A phenylalanine on one of the target's helices lies amid a mostly nonpolar patch, and the starting design, a 68-residue minibinder with two helices, rests against it. The target is a predicted transcriptional regulator from Eubacteriales, possibly just one domain of it. All structures and binding effects here are computed, and however plausible, none is measured.

Target: MNFDSKIPIYLQLHNHFQKLILSGELAPGMPIPSFRKIASEAQVNTNTVQRAMISLVHEGLVGKETGKGYSVIKDQEKIMYRRQELVQYTTKQFLHAMKALGYDRQQIIEVVFQYSNDNSDYGFENRIPTKGKLAER

Starting design: SEADREASRAFLEVNAAKDRFLSAVEEYERTGSPETRRAALEALRDYLRKLFKFIRAEIRREKERARQ

Co-folded model of the target and the binder:
């Protein structure tokens, strides 16, 4: 893995495995590779891998069983519930920020749609009519 | 794979850009100034650009997995 030097390595490992679990690439009940194998492949200290795994246990996506090491939890419904929680949380943060900038619901939908079609380099603030603080355009 | 590495880098970039965008909006809410509003709009542009870069990288990765 290539790590961003501006972000703690254990968080980057956490996010990597979280993504694999929530996407289903690491299936419910699947064993997590040994900390030594992960540390070797990522070229990091095993304590950093352990910290990332402990944070995944705290989040409820990874479990530890006596004598077996770490594995993805077996409860698919808990995995899907966690996925929905993260989607809802991220969506609420985005909508709050957009409303603070003066976008209404229709304008938010239009901004997101325009960026979804690969022409995201265009200046969207000059194309999306909004109320309030954007009237000076 | 290269697609996996690309998606991982894009994921980290989008999360960093999200945090910068949300912080810039908080500053605009506090100040109400044209300068902080412009900074928040620039951070929004950066976040959306990185978000769809990540989505495109994920689509490429999924297509490669489906062929394997």
């Amino acid at each position: 893995m290539n790590f961003d030097s501006k972000i703690p390595i254990y968080l980057q490992l956490h996010n990597h495995f979280q993504k694999l679990i929530l996407s289903g690439e690491l299936a419910p009940g699947m064993p997590i590779p040994s900390f030594r194998k992960i540390a070797s492949e990522a070229q990091v200290n095993t304590n950093t891998v352990q910290r990332a795994m402990i944070s995944l246990v705290h989040e409820g996506l990874v479990g530890k069983e006596t004598g077996k090491g770490y594995s993805v939890i077996k409860d698919q419904e808990k995995i899907m519930y966690r996925r929905q929680e993260l989607v809802q949380y991220t969506t609420k943060q985005f909508l709050h920020a957009m409303k603070a900038l003066g976008y209404d619901r229709q304008q938010i939908i239009e901004v997101v749609f325009q960026y979804s079609n690969d022409n995201s380099d265009y200046g969207f603030e000059n194309r999306i009519p909004t109320k309030g603080k954007l009237a000076e355009r | 794979s290269e697609a996996d590495r690309e998606a991982s880098r894009a994921f980290l970039e989008v999360n960093a850009a999200k945090d910068r965008f949300l912080s810039a909006v908080e500053e605009y809410e506090r100040t109400g100034s044209p300068e902080t509003r412009r900074a928040a709009l620039e951070a929004l542009r950066d976040y959306l650009r990185k978000l769809f870069k990540f989505i495109r990288a994920e689509i490429r990765r999924e297509k490669e997995r489906a062929r394997q």

Each step mutates the working design, the best binder predicted so far.

## Step 1: Positions 12 and 52

Q: Binder Leu12 touches target Gln12, and binder Phe52 rests on target Val112, Tyr115 and Ser116. What do Leu12Val and Phe52Leu do?

A: They are expected to hurt. The variant cannot be placed reliably on the target. Smaller side chains may leave gaps, though either mutation could be responsible.

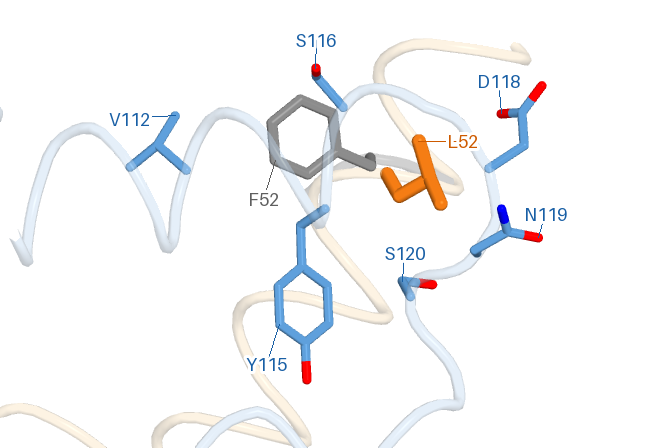
Phe52Leu, overlaid on the earlier pose near Val112, Tyr115 and Ser116, with the old side chain gray, the new orange and target residues blue. Only one of the repeated predictions is pictured each time, with dashes for its possible hydrogen bonds; the discussion ignores those that don't recur across predictions.

## Step 2: Positions 29 and 48

Q: Binder Glu29 hydrogen-bonds to target His96 and touches Ala100, while binder Leu48 meets target Phe94 and Tyr115. How do Glu29Gln and Leu48Met fare?

A: The variant is expected to be a stronger binder and becomes the working design. Gln29 keeps only the Ala100 contact, Met48 keeps both partners, and binder Arg45 gains target Tyr115. Flexible methionine may fit better between the rings, but its share is unknown.

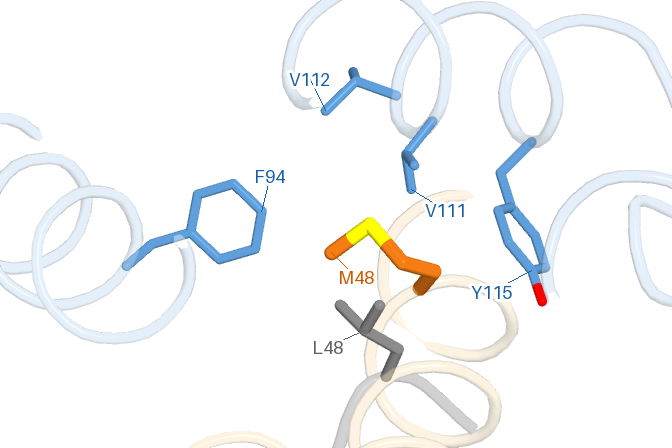
Leu48Met among target Phe94, Val111, Val112 and Tyr115.

## Step 3: Position 48

Q: With binder Met48 against target Phe94 and Tyr115, what follows from Met48Lys?

A: This is expected to hurt badly, and no dependable pose emerges. Lysine has similar reach, but burying its charge in a nonpolar pocket is probably costly.

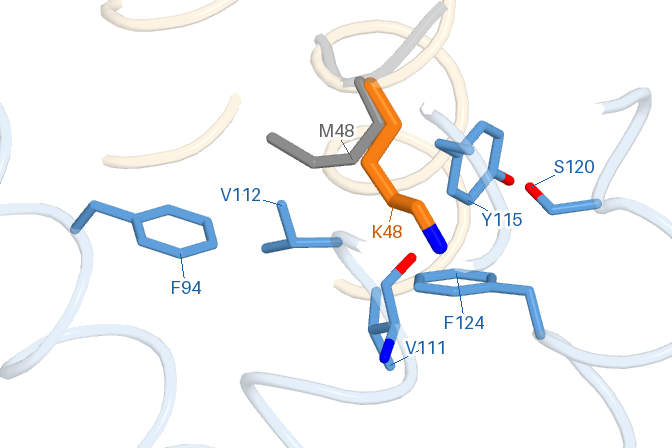
Met48Lys, overlaid on the earlier pose near target Phe94 and Tyr115.

## Step 4: Positions 54 and 56

Q: Binder Phe54 has no lasting target contact, and Arg56 only grazes target Tyr115. What about Phe54Leu with Arg56Val?

A: A much weaker binder is expected. Leu54 brushes target Arg83, and Val56 has no steady partner. The binder shifts, its Phe11 gaining target Arg83 and its Phe52 losing target Val112. Valine suits helices poorly, and Phe54 may support the binder's fold, so the cause could be indirect.

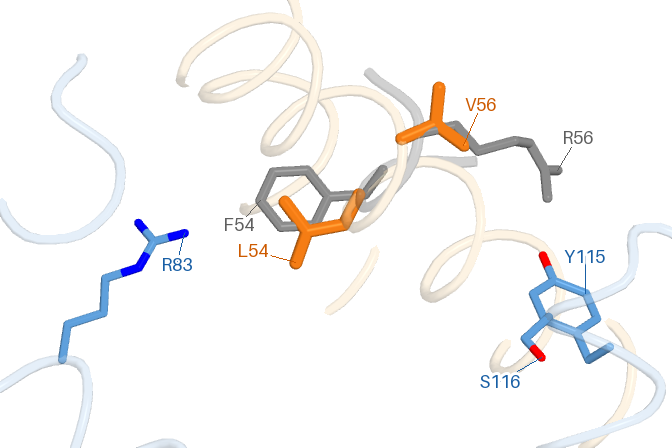
Arg56Val and Phe54Leu near target Arg83, Tyr115 and Ser116.

## Step 5: Positions 8 and 18

Q: Binder Ser8 makes no steady target contact, and Lys18 skims target Thr90 and Gln93. What comes of Ser8His and Lys18Leu?

A: The pair is expected to help greatly and is carried forward. His8 reaches target Ser23 and Gly24, and Leu18 settles on Thr90. The pose moves: binder Phe11 trades target Lys19 for Leu22 and Arg83, binder Leu12 gains target Leu20, and binder Arg45 leaves target Tyr115. Added reach and a lost charge may both improve packing.

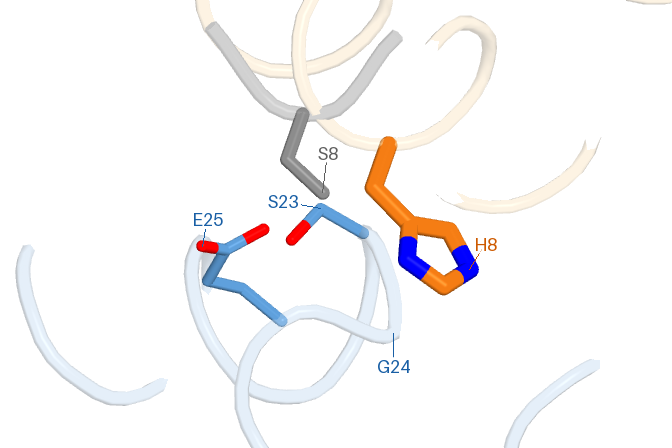
Ser8His beside target Ser23, Gly24 and Glu25.

## Step 6: Position 9

Q: Binder Arg9 has no regular target partner. Does Arg9Gln matter?

A: It is expected to make little difference and is not kept. Gln9 finds no partner either, suggesting a position facing solvent.

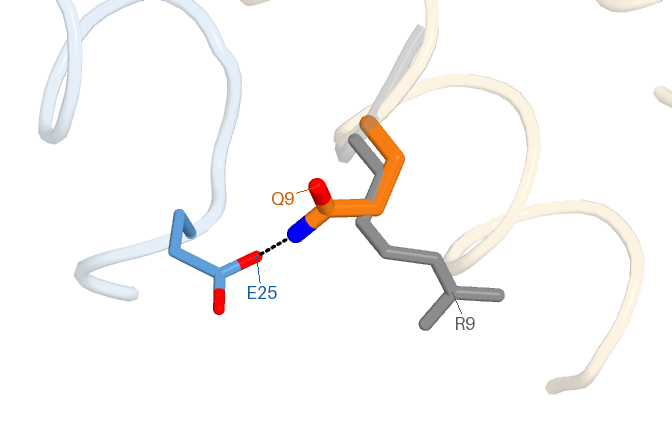
Arg9Gln with target Glu25.

## Step 7: Position 64

Q: Binder Glu64 also lacks steady target contact. What does Glu64Trp bring?

A: Predicted binding is about the same, so the working design stands. Binder Arg45 regains target Tyr115, but Trp64 itself seems too distant to use its large ring.

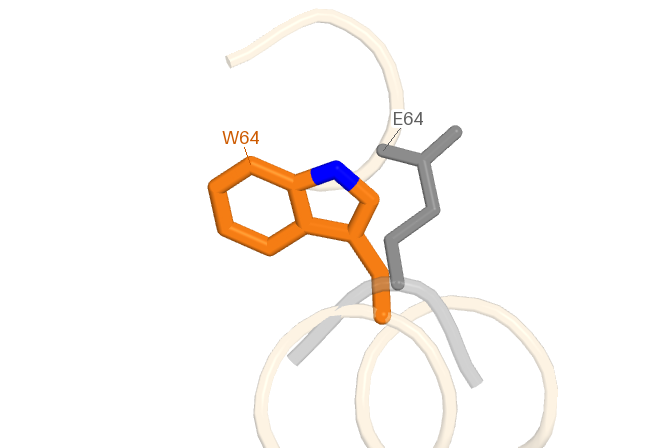
Glu64Trp, with no target residue near enough to draw.

## Step 8: Positions 41 and 47

Q: Binder Leu41 lightly touches target Leu101, Tyr103 and Ile128, and binder Tyr47 leans on target Phe94. How do Leu41Ile and Tyr47Ala compare?

A: They are expected to give a weaker binder. Ile41 merely brushes target Ala135, and Ala47 loses Phe94. Binder Leu44 picks up that ring, while binder Glu58 loses its salt bridge to target Arg83. Removing aromatic packing is a plausible cause, though not isolated.

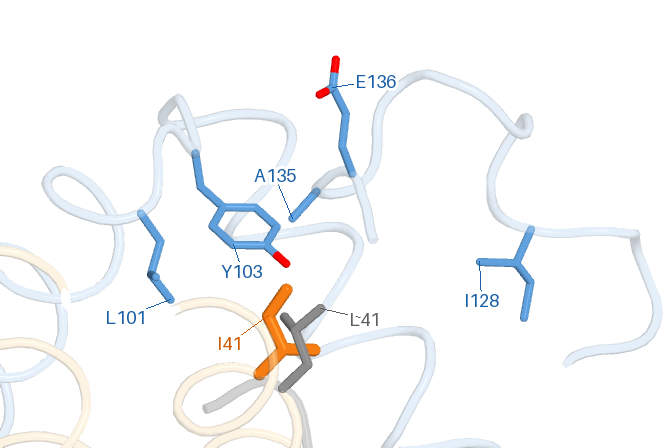
Leu41Ile near target Leu101, Tyr103, Ile128 and Ala135.

## Step 9: Positions 11 and 12

Q: Binder Phe11 contacts target Leu22, Ser23, Arg83 and Leu86, and binder Leu12 contacts target Lys19, Leu20 and Ser23. What happens with Phe11Tyr and Leu12Arg?

A: Together they are expected to hurt. Tyr11 retains only Ser23, and Arg12 exchanges its packing for a salt bridge to target Glu25. An exposed charge pair probably cannot repay the lost packing.

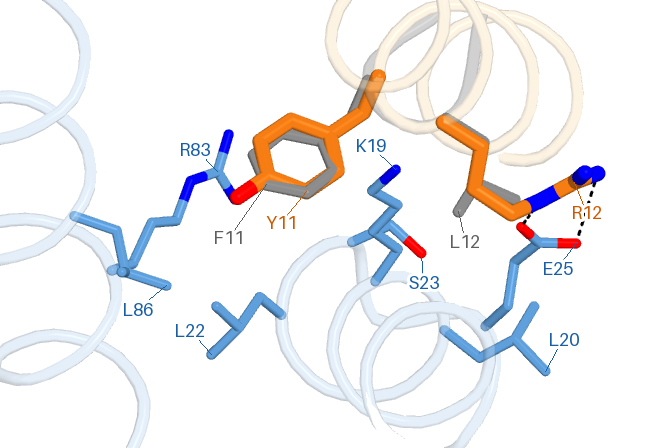
Phe11Tyr and Leu12Arg near target Lys19, Ser23, Glu25, Arg83 and Leu86.

## Step 10: Positions 11 and 37

Q: Binder Phe11 has those same partners, and binder Arg37 hydrogen-bonds to the backbone of target Leu101. What of Phe11Glu with Arg37Met?

A: This variant is expected to be a far weaker binder. Glu11 pairs with target Arg83, which binder Glu58 loses, and Met37 touches Leu101 without the hydrogen bond. Binder His8 and Leu12 lose target Gly24 and Ser23, respectively. Losing the ring, the hydrogen bond or both could explain it.

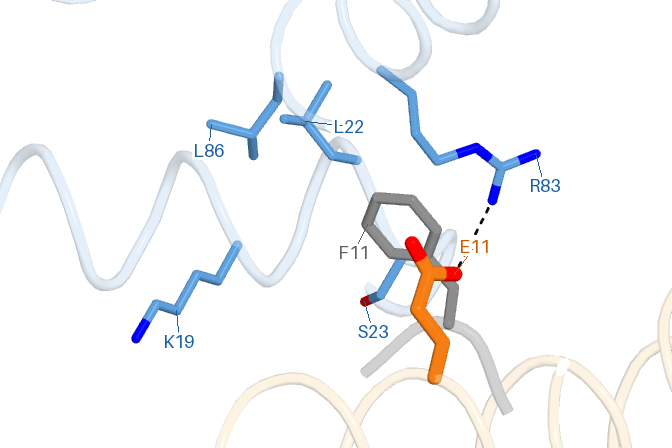
Phe11Glu near target Leu22, Ser23, Arg83 and Leu86.

## Step 11: Position 45

Q: Binder Arg45 has only a glancing contact with target Tyr115. What does Arg45Asn do?

A: No real change in binding is expected, and it is set aside. Asn45 lies against Tyr115 and hydrogen-bonds to it, perhaps just replacing bonds to water.

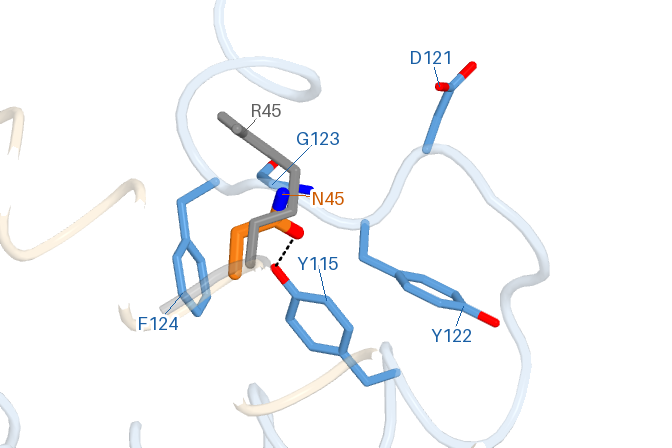
Arg45Asn near target Tyr115 and Phe124.

## Step 12: Positions 40 and 44

Q: Binder Ala40 grazes target Leu101, and binder Leu44 sits on target Met98. How do Ala40Phe and Leu44Phe fare?

A: They are expected to hurt severely. No convincing pose is found, possibly because one or both rings overcrowd the interface.

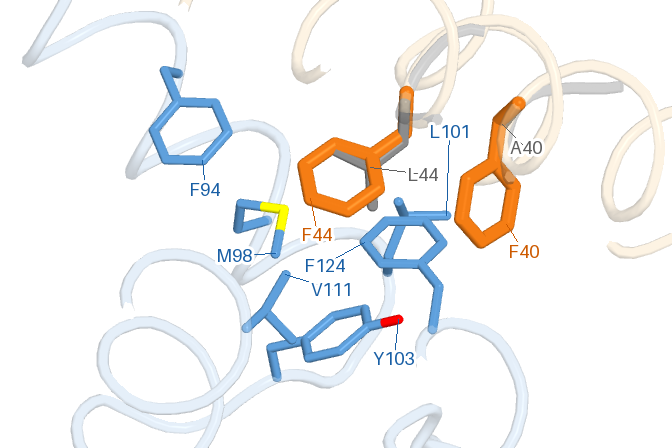
Leu44Phe and Ala40Phe, overlaid on the earlier pose near target Phe94, Met98 and Leu101.

## Step 13: Position 15

Q: Binder Asn15 rests against target Lys19. What is the effect of Asn15Leu?

A: It is expected to help and joins the working design. Leu15 keeps Lys19 and adds target Leu86. Binder Leu18 gains target Phe94 and binder Asp19 forms a salt bridge with target Lys19, though binder Phe11 loses target Leu22. Leucine likely suits Leu86 and the lysine's carbon chain, and it favors helices more than asparagine does.

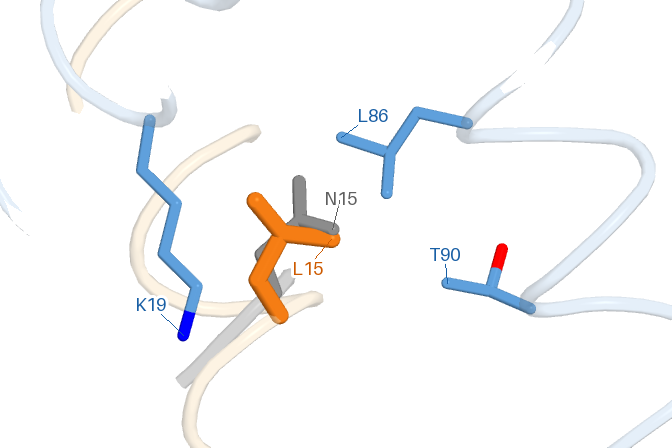
Asn15Leu beside target Lys19, Leu86 and Thr90.

## Step 14: Positions 5 and 58

Q: Binder Arg5 skims target Glu25, and binder Glu58 forms a salt bridge with target Arg83. What follows from Arg5Lys and Glu58Gln?

A: Binding is expected to stay level, and neither is adopted. Lys5 still skims Glu25, while Gln58 loses Arg83, suggesting that this bridge contributes little.

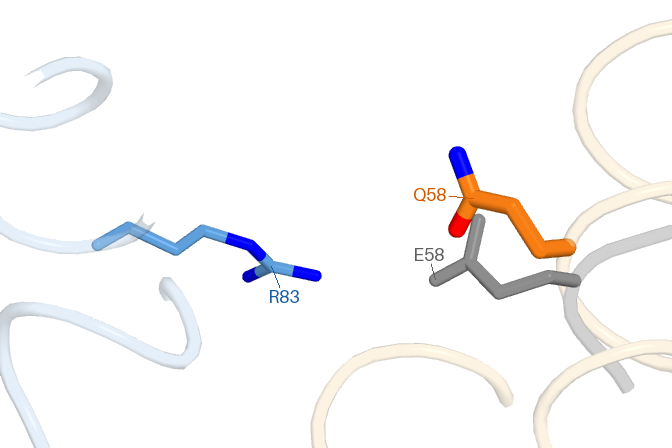
Glu58Gln with target Arg83.

## Step 15: Position 12

Q: Binder Leu12 now lies against target Lys19, Ser23 and Glu25. What about Leu12Lys?

A: A weaker binder is expected. Lys12 touches Glu25 and forms a salt bridge with it but gives up the other partners. Binder His8 loses target Glu25, and binder Leu18 loses target Phe94. As with arginine, charge seems a poor substitute for packing here.

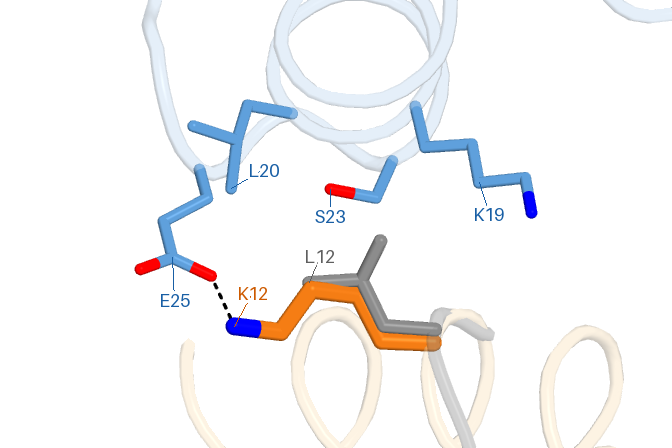
Leu12Lys among target Lys19, Leu20, Ser23 and Glu25.

## Step 16: Positions 15 and 37

Q: Binder Leu15 meets target Lys19 and Leu86, while binder Arg37 hydrogen-bonds to target Leu101's backbone and touches Thr130 and Lys131. What do Leu15Phe and Arg37His do?

A: The combination is expected to hurt. Phe15 adds target Thr90, but His37 only brushes Leu101. Binder Phe11, Leu12 and Leu18 lose target Leu86, Glu25 and Phe94, respectively. The ring may displace its neighbors, or histidine may be too short for the backbone bond.

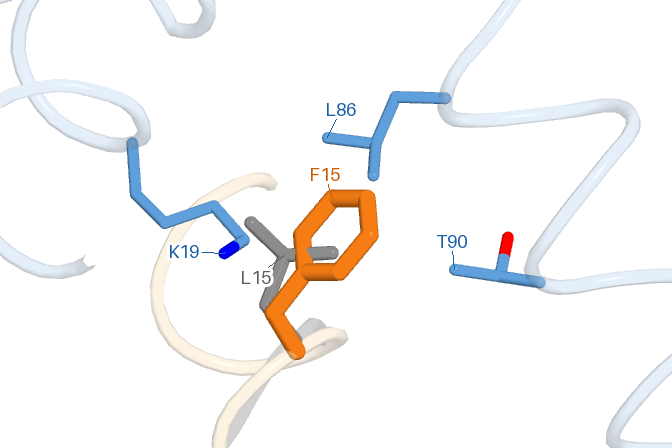
Leu15Phe beside target Lys19, Leu86 and Thr90.

## What the target wants

The best design comes from step 13 and is expected to be a much stronger binder than the start. It carries Ser8His, Asn15Leu, Lys18Leu, Glu29Gln and Leu48Met.

Final design: SEADREAHRAFLEVLAALDRFLSAVEEYQRTGSPETRRAALEALRDYMRKLFKFIRAEIRREKERARQ

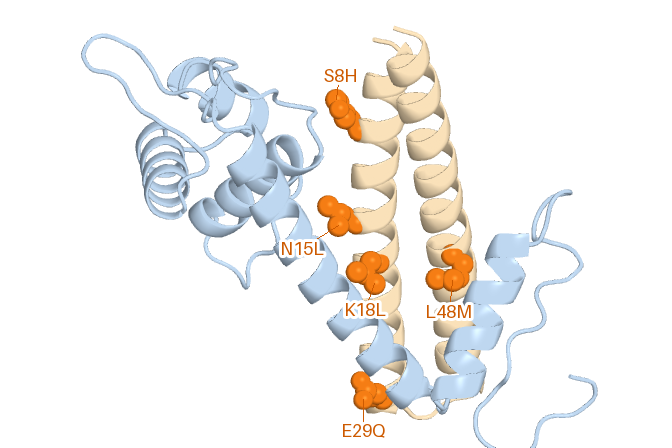
The final complex, target pale blue and binder pale orange, with side chains changed from the start as orange spheres.

The predictions favor nonpolar or aromatic cover around target Phe94, supplied by binder Leu18, Phe21, Tyr47 and Met48. Binder Leu44 on target Met98 and binder Phe52 on target Val112 and Tyr115 extend it. A second patch, around target Lys19, Ser23 and Leu86, favors binder His8, Phe11 and leucines at 12 and 15. Binder Arg37, with its long reach to the target backbone, appears worth keeping. Only positions 12, 15 and 48 of these were changed alone, so the other preferences are less certain.

The predictions argue against positive charge at binder positions 12 and 48, paired phenylalanines at 40 and 44, and combining Phe54Leu with Arg56Val. Positions 5, 9, 45, 58 and 64 tolerate the changes tried. Overall, they favor well-fitted nonpolar packing over added salt bridges.